The target is a DUF427-domain-containing protein from Dothideomycetes: MPIATALVNGHIVASTTTPETVDGNLYFPPSSLTKSYFTPTDTKTHCPYKGDASYYTITTNNTEVKDAAWYYPEPRAGFEKIKGYVAFYKGKAGVEVKNE

The starting binder is an antibody Fv: VH: EVQLVESGGGLVQPKGSLKLSCAASGFTFSDANMNWVRQAPGKGLEWVARIQNKLQGSVTYYADSVKDRFTISRDDSQSMLYLQMNNLKTEDTAMYYCVRFLGDYWGQGTSVTVSS VL: DIQMTQSPASLSASVGETVTITCRASGNVKGELAWFQQKQGKSPQLLVYNAKYLFDGVPSRFSGSGSGTQYSLKINSLQPEDFGSYYCQHSYLNQRTFGGGTKLEIK

The two are predicted to dock like this:
């Protein structure tokens, strides 16, 4: 049974066997986060399909990755399954997502 | 007002190369997943390539028919999407559309003709 | 890869009629399916996303339905502006595949 895992600078920040997949991205349930690593930011982006995304900065002790993860607190119709779920910004250095 | 304006089409010989451009305005380009979709004369729509938004790492995906010959890229500072087309074949003849996200906005298209 | 088979390839109908266009996927696309309209000489426009949700500004006479491998677009009470070509597209995972299209013509 595969385990979805998000790592930031080598630290596991989320792990679950029940991710959602939307548009090719893994979305982690809020309960799967090690929340002490996550700090909400004021960054917002808009998707005409999913709605407005909010972001977390992830800090692993001495290292900070700004806006390293996103979530949709109030997704538009059709995306209810990812409400509050967290996806990770694979394009930032130090951010890794696996599903093995 | 969202605008997508394609350019760079034209007549090219088989095995030649061509680079298409799409100038985007009226939205935050770096937030958008972008696609190229083509339509051969009198035929249906065919997806060509996709590039994810900057925050998701600009990861690229290609249709099997163009894999290893075409390269999609983006310049977020200039709000430009590109399609580099190499080793062109007559079956690549089509109108090429720049498409935002899953298709909420489409450009007017740029025409590519691959003919001897 | 998941293939899309769209039917019919062409359809003639009169203003005021109701028509249905179908798409069948060769595998489960989990409802990640869109419908597009393309009028002659124009770029396509999005009608429906995620199988059944109307995109902003699309008239309520359009409706989408389906799940798994079978999907439909229904157009109630056809209007003159509805004639043109229609395409389904799945967006499951990292794939994007259009159906072959349906040309809707005035009878």
């Amino acid at each position: 049974m595969p385990i979805a895992t998000a790592l930031v600078n080598g630290h596991i920040v989320a792990s679950t066997t029940t991710p959602e997949t939307v548009d090719g991205n893994l979305y982690f349930p809020p309960s799967s986060l090690t929340k002490s690593y996550f700090t909400p930011t004021d960054t917002k982006t808009h998707c005409p399909y999913k709605g407005d995304a909010s972001y977390y900065t992830i800090t692993t002790n001495n290292t900070e990755v700004k806006d390293a993860a996103w979530y949709y607190p109030e997704p538009r119709a059709g995306f209810e399954k990812i409400k509050g779920y967290v996806a990770f910004y694979k394009g930032k250095a130090g951010v890794e997502v696996k599903n093995e | 007002e969202v605008q997508l304006v394609e350019s760079g089409g034209g007549l090219v010989q088989p095995k030649g190369s061509l680079k298409l451009s799409c100038a985007a305005s009226g939205f935050t380009f770096s937030d958008a997943n972008m696609n190229w979709v083509r339509q051969a004369p009198g035929k249906g729509l065919e997806w060509v390539a996709r590039i994810q938004n900057k925050l998701q790492g600009s990861v690229t995906y290609y249709a099997d028919s163009v894999k290893d010959r075409f390269t999609i890229s983006r310049d977020d500072s200039q709000s430009m999407l590109y399609l580099q087309m190499n080793n062109l074949k007559t079956e690549d003849t089509a109108m090429y559309y720049c498409v935002r996200f899953l298709g909420d906005y489409w450009g007017q298209g740029t025409s590519v003709t691959v003919s001897s | 890869d998941i293939q899309m088979t769209q039917s019919p390839a062409s359809l003639s109908a009169s203003v005021g009629e109701t028509v249905t266009i179908t798409c069948r996927a060769s595998g489960n696309v989990k409802g990640e399916l869109a419908w597009f309209q393309q009028k002659q000489g124009k770029s396509p426009q999005l009608l429906v996303y995620n199988a059944k949700y109307l995109f902003d500004g699309v008239p309520s006479r359009f409706s989408g339905s389906g799940s798994g491998t079978q999907y439909s677009l229904k157009i109630n009470s056809l209007q003159p502006e509805d004639f043109g070509s229609y395409y389904c597209q799945h967006s499951y995972l990292n794939q994007r595949t259009f159906g072959g299209g349906t040309k809707l013509e005035i009878k």

The site spans target loops around D23, T45 to K50, A77 to K81 and Y89, with nearby strand residues such as T21, N25, Y55 and W70. Binder residues are marked VH or VL, and numbering runs sequentially along each chain, not by an antibody scheme. All structures and binding effects here are computed predictions that await experimental testing. Each mutant is built on and compared with the current lead, initially the starting Fv.

## Mutant 1: VH F101E, VL E32Q

VH F101 rests against target C47, P48 and Y49, while VL E32 grazes target T21, V22 and D23. Changing them to glutamate and glutamine gives a predicted loss. The mutant cannot be placed reliably on the target. A charge probably suits this largely nonpolar patch poorly, though either mutation could be responsible.

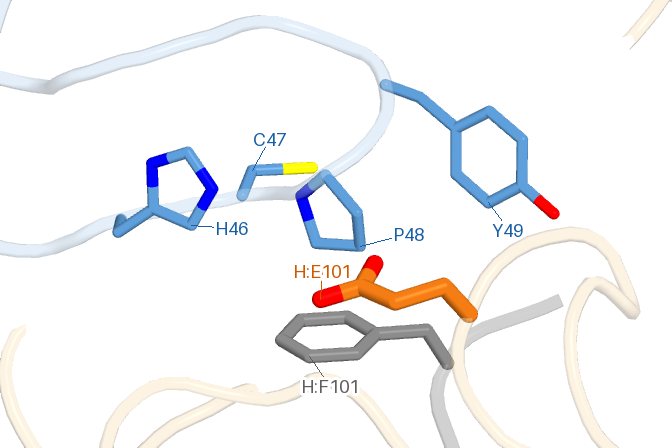
VH F101E beside target H46 to Y49, with the old side chain gray, the new one orange and target residues blue. These views use one predicted model apiece and draw its polar contacts as dashes; some don't hold up in repeat predictions, and the text doesn't count them.

## Mutant 2: VH K54I, VH Q56S

In CDR-H2, VH K54 makes a backbone hydrogen bond to target Y89, and VH Q56 lies against target W70. Predicted binding is essentially unchanged with isoleucine and serine, and neither is kept. VH I54 preserves the backbone bond, which needs no lysine side chain. VH S56 trades the packing for a hydrogen bond to target N25, perhaps an even exchange.

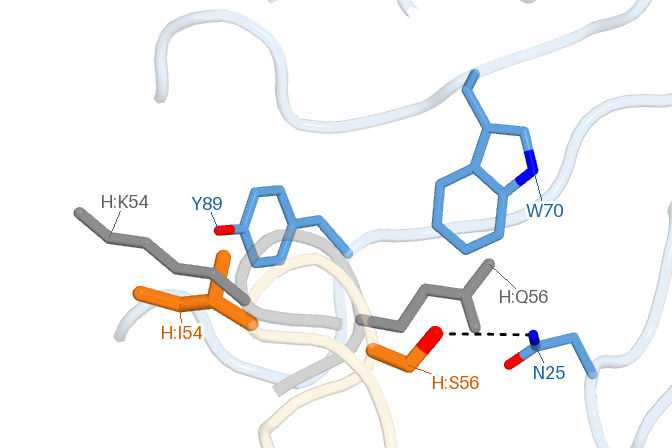
VH K54I and VH Q56S with target N25, W70 and Y89.

## Mutant 3: VL D56N, VL R96S

These mutations neutralize VL D56 and VL R96, which form salt bridges with target R76 and D23, respectively. The result is a predicted loss. No dependable binding mode emerges. Poorer charge matching is a plausible cause, but the two effects cannot be separated.

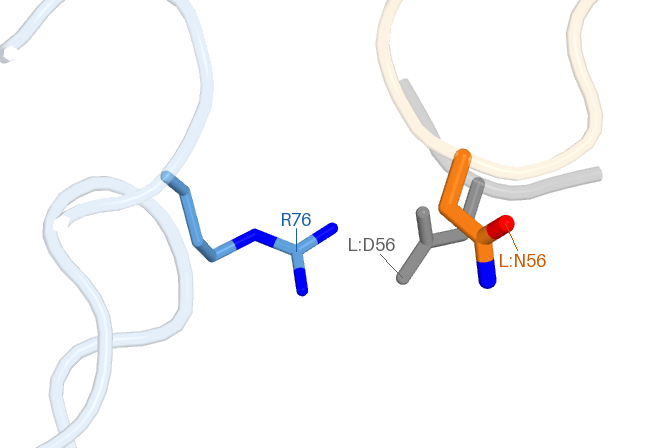
VL D56N with target R76.

## Mutant 4: VL E32N

VL E32 in CDR-L1, only lightly in contact with target T21 to D23, becomes a shorter, neutral asparagine. A predicted loss follows, and the binder's placement is uncertain. Length or charge may matter, but the faint starting contacts do not explain the result.

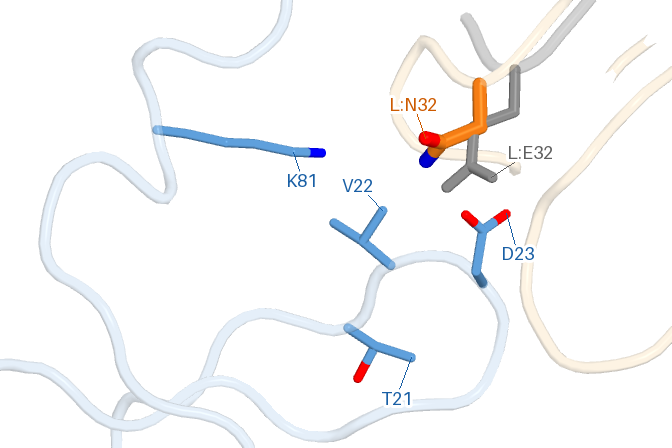
VL E32N near target T21, V22, D23 and K81.

## Mutant 5: VH F101H

Histidine replaces the CDR-H3 phenylalanine that covers target C47, P48 and Y49. This produces a predicted loss, with no trustworthy model of the complex. Although also a flat ring, histidine is more polar and probably a poorer partner for the proline and tyrosine surfaces.

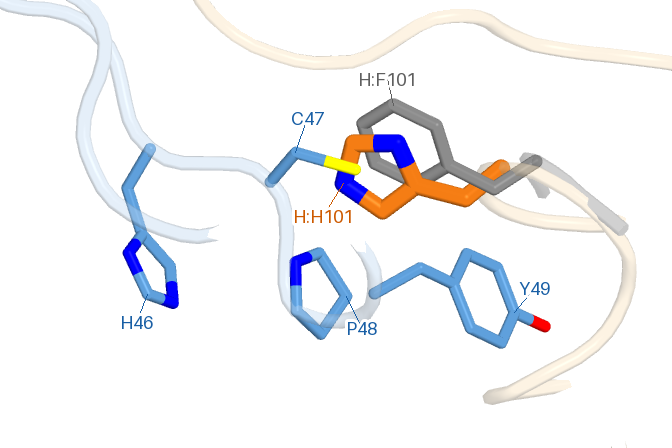
VH F101H beside target H46 to Y49.

## Mutant 6: VH G57S, VL D56L

Serine replaces VH G57, which skims target Y89 and G91, and leucine replaces VL D56, the salt-bridge partner of target R76. Together they bring a predicted loss, leaving the bound arrangement unresolved. CDR-H2 may need glycine's small size or backbone freedom, although the missing VL charge could also contribute.

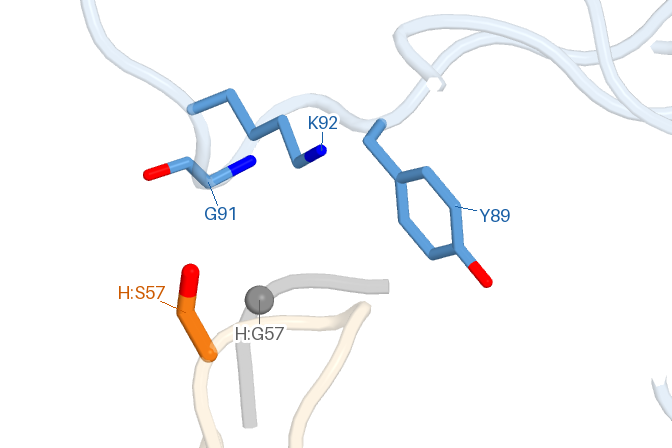
VH G57S near target Y89, G91 and K92.

## Mutant 7: VH F101L, VL Y53F

VH F101, over target C47 to Y49, becomes leucine, and VL Y53, against target A77 and G78, loses its hydroxyl. Predicted binding holds level, so the current lead stays.

VH L101 still meets target P48 and Y49, and VL F53 keeps the tyrosine's contacts, suggesting that nonpolar surface does much of the work at both positions. Elsewhere, new packing against target Y49 and T21 may offset the disappearance of the VL D56 salt bridge and a VH G103 backbone bond.

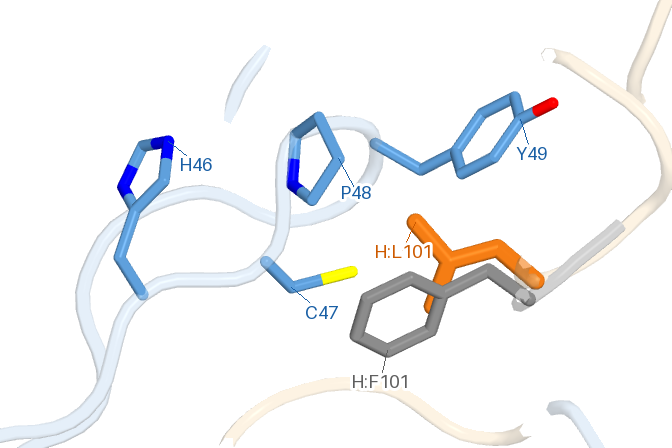
VH F101L beside target H46 to Y49.

## Mutant 8: VL Y49M

The framework residue VL Y49 leans on target Y49 and F79 and hydrogen-bonds to the backbone of target A77. Methionine here causes a predicted loss. Its contacts cannot be assigned with confidence, but a flexible chain probably replaces neither the flat ring nor its hydroxyl.

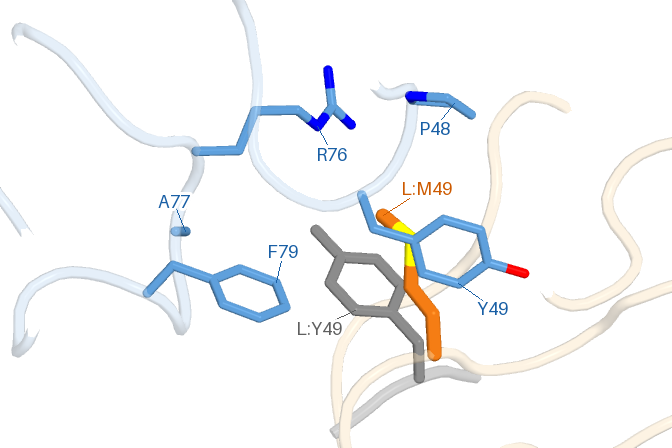
VL Y49M among target P48, Y49, R76, A77 and F79.

## Mutant 9: VH R50W, VH L102Y

Aromatic residues replace VH R50, which scarcely reaches target D23, and VH L102, which contacts target Y49. The pair yields a large predicted gain and becomes the current lead.

VH W50 now sits against target D23. VH Y102 lies against target D23 and Y49 and hydrogen-bonds to target D23 and K50. Elsewhere, VH Q56 gains a hydrogen bond to target Y72 and VL E32 a salt bridge to target K81, while VH G103 loses its backbone bond. The rings probably fill space between target loops while the hydroxyl engages their charged groups, but neither mutation can take sole credit.

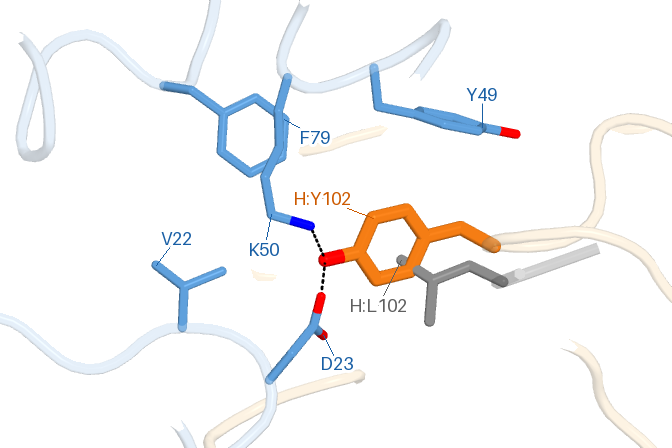
VH L102Y among target V22, D23, Y49, K50 and F79.

## Mutant 10: VL Y49N

In the current lead, VL Y49 still contacts target Y49 and bonds to the target A77 backbone. Asparagine registers a predicted loss. It hardly reaches target Y49, and the binder shifts, gaining CDR-H2 hydrogen bonds but giving up contacts with target T45 and H46. Taken with the methionine result, this suggests that tyrosine's ring and reach help seat the binder.

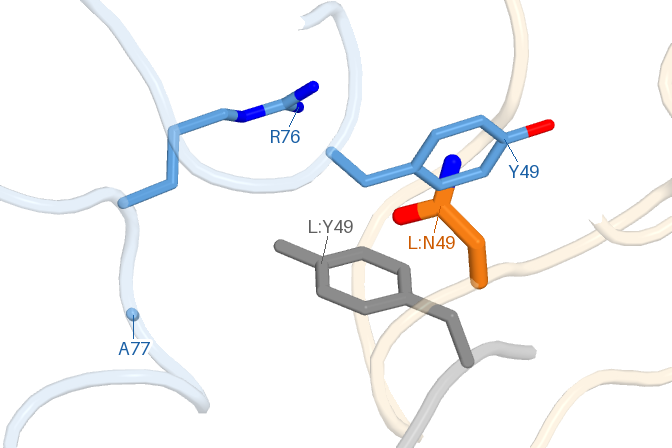
VL Y49N with target Y49, R76 and A77.

## Mutant 11: VH F101H

Histidine again replaces VH F101 over target C47, P48 and Y49, now with VH Y102 next door. The outcome is a predicted loss. VH H101 retains target P48 and Y49 but not C47. Because the leucine mutant also lacks that contact at no net cost, polarity is the likelier explanation.

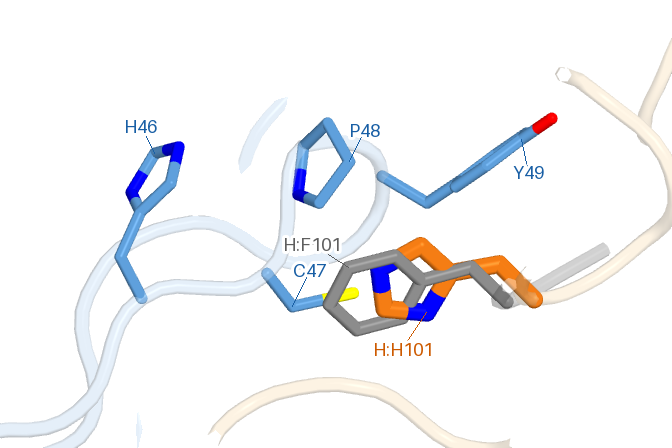
VH F101H with target H46, C47, P48 and Y49.

## Mutant 12: VL L93P

In CDR-L3, VL L93 touches target T21, and its backbone hydrogen-bonds to the backbone of target D23 and G24. Proline delivers a large predicted gain and is carried forward. VL P93 keeps the backbone bonds and drops the T21 contact, so added contacts do not explain the gain. Its ring may hold the loop in a shape suited to backbone pairing.

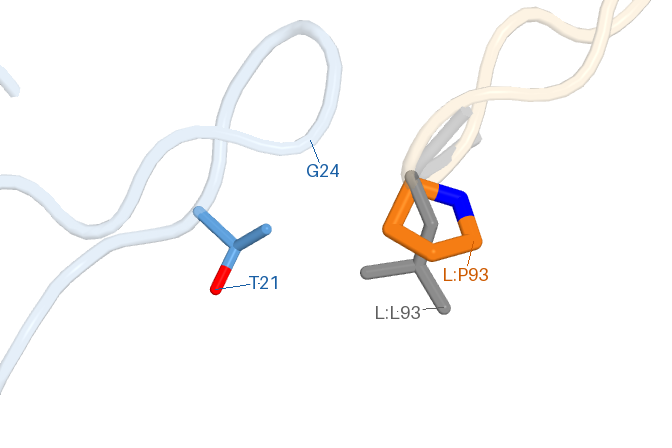
VL L93P with target T21 and G24.

## Mutant 13: VH Y102F

This mutation removes only the hydroxyl of VH Y102, a residue that hydrogen-bonds to target D23 and K50 and nestles against target D23, Y49 and F79. A large predicted loss results. VH F102 still touches target D23 and Y49, but the hydrogen bonds and F79 contact vanish, as does the bond from VL P93 to target D23. The hydroxyl appears to secure this polar part of the site.

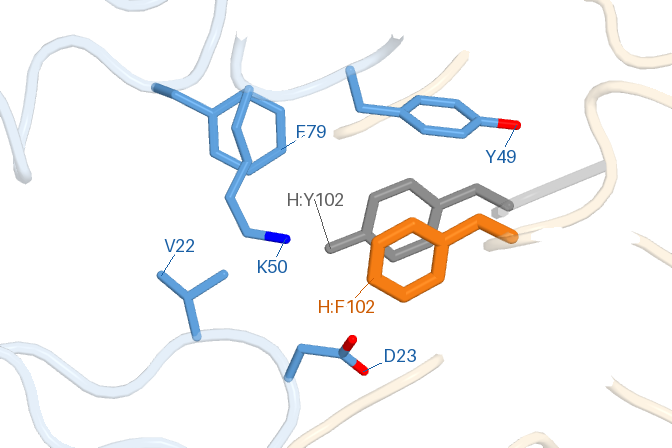
VH Y102F among target V22, D23, Y49, K50 and F79.

## Mutant 14: VH Q56M, VL Y92W

VH Q56 now hydrogen-bonds to target Y55 and Y72 while resting on target W70, and VL Y92 just brushes target T21. With methionine and tryptophan in their places, the predicted loss is large.

VH M56 keeps only the W70 contact, VL W92 finds no lasting partner, and VH Y102 loses hold of target K50 and F79. Methionine's inability to bond with the tyrosine hydroxyls may contribute, though the bulkier tryptophan could share the blame.

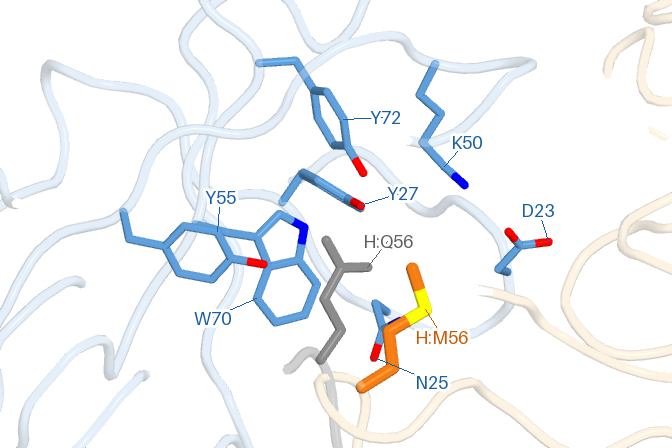
VH Q56M with nearby target residues, including N25, Y55, W70 and Y72.

## Mutant 15: VH F101D, VL E32Q

Aspartate replaces VH F101 on the target C47 to Y49 patch, and glutamine replaces VL E32, now salt-bridged to target K81. The mutant shows a large predicted loss.

VH D101 retains only a glancing contact with target Y49, and VL Q32 bonds to the target T21 backbone instead. Contacts with target T45 and H46 give way to others at N25, Y89 and K90. As with glutamate, a charge on the nonpolar patch is a likely cause, but both acids are tested only alongside VL E32Q.

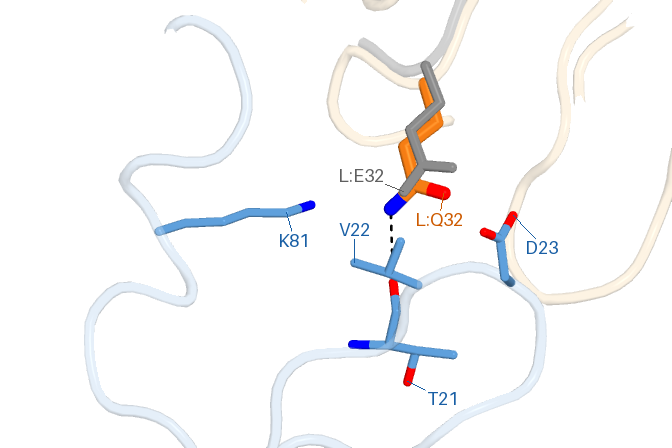
VL E32Q near target T21, V22, D23 and K81.

## Mutant 16: VH D104F

VH D104 in CDR-H3 abuts target Y49 and makes a backbone hydrogen bond to it. Substituting phenylalanine leads to a large predicted loss. The complex has no convincing modelled arrangement, possibly because the bulky ring crowds target Y49 or reshapes the base of CDR-H3.

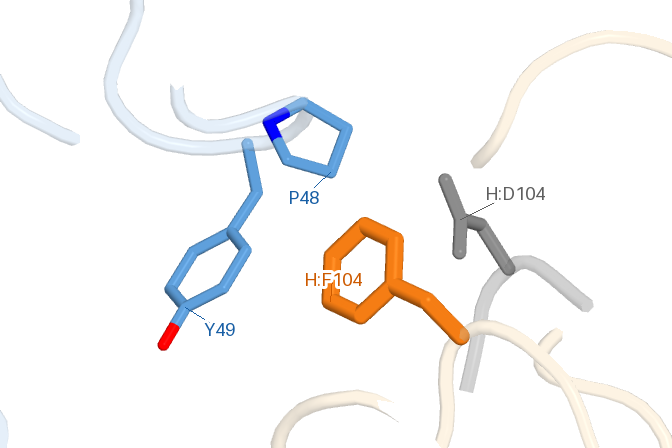
VH D104F with target P48 and Y49.

## Mutant 17: VH N53M, VL R96K

Methionine replaces VH N53, which has no stable target contact, and lysine replaces VL R96, which pairs with target D23. The combination gives a predicted gain and becomes the current lead.

VH M53 reaches target T45, whereas VL K96 makes no persistent contact. VH Q52 and VH K54 gain hydrogen bonds to target N25 and Y89, while the bond from VH Y102 to target K50 and the VL E32 salt bridge disappear. The added CDR-H2 contacts may outweigh the lost charge pairs, though neither mutation is tested alone.

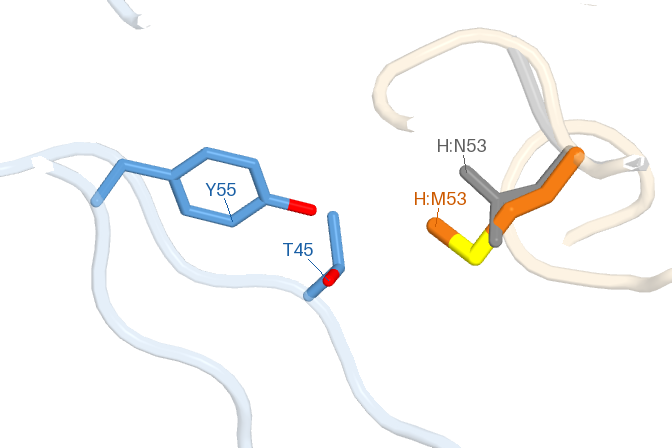
VH N53M with target T45 and Y55.

## Mutant 18: VH G57Q, VL Y53I

VH G57, at the edge of target Y89, becomes glutamine, and VL Y53, lying across target A77 and G78, becomes isoleucine. These changes incur a large predicted loss.

VH Q57 bonds to target N25 and contacts target Y89, but VL I53 only skims the tyrosine's former partners. VH Q56 also loses its bond to target Y55, and VL N50 its contact with target F79. Removing the glycine, the flat ring or both apparently costs more than the new contacts provide.

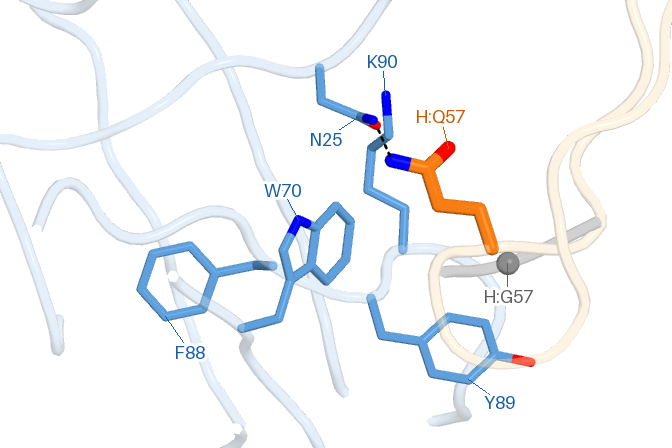
VH G57Q among target N25, W70, F88, Y89 and K90.

## The final design and what the target favors

Mutant 17 is the best design overall, with a large predicted gain over the start and a confidently modelled interface. It carries VH R50W, N53M and L102Y, with VL L93P and R96K: VH: EVQLVESGGGLVQPKGSLKLSCAASGFTFSDANMNWVRQAPGKGLEWVAWIQMKLQGSVTYYADSVKDRFTISRDDSQSMLYLQMNNLKTEDTAMYYCVRFYGDYWGQGTSVTVSS VL: DIQMTQSPASLSASVGETVTITCRASGNVKGELAWFQQKQGKSPQLLVYNAKYLFDGVPSRFSGSGSGTQYSLKINSLQPEDFGSYYCQHSYPNQKTFGGGTKLEIK

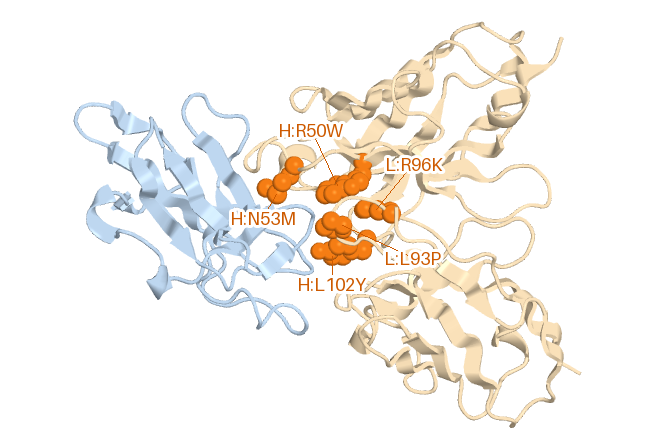
The final complex, with the target pale blue, the binder pale orange and side chains that differ from the start as orange spheres.

The predictions favor a binder that surrounds target Y49 while holding the loop at target D23. Around target P48 and Y49, they favor a nonpolar residue at VH 101 (phenylalanine, or possibly leucine), tyrosine at VL 49 and the compact aspartate at VH 104. At the D23 loop, single mutations give the clearest support to tyrosine at VH 102, for its hydroxyl, and proline at VL 93, probably for loop shape. VH W50 adds packing there, though its own contribution is not isolated.

Evidence for the rest of the interface comes mostly from paired mutations. It favors methionine at VH 53 against target T45, a hydrogen-bonding side chain such as glutamine at VH 56, glycine at VH 57, and an aromatic ring at VL 53 over target A77 and G78.

The predictions disfavor polar or acidic residues at VH 101, a bulky ring at VH 104, asparagine at VL 32, and removal of the VL Y49 ring or the VH Y102 hydroxyl. Salt bridges appear less essential, since the final model does without them, although every mutant that neutralizes VL E32, D56 or R96 shows a predicted loss.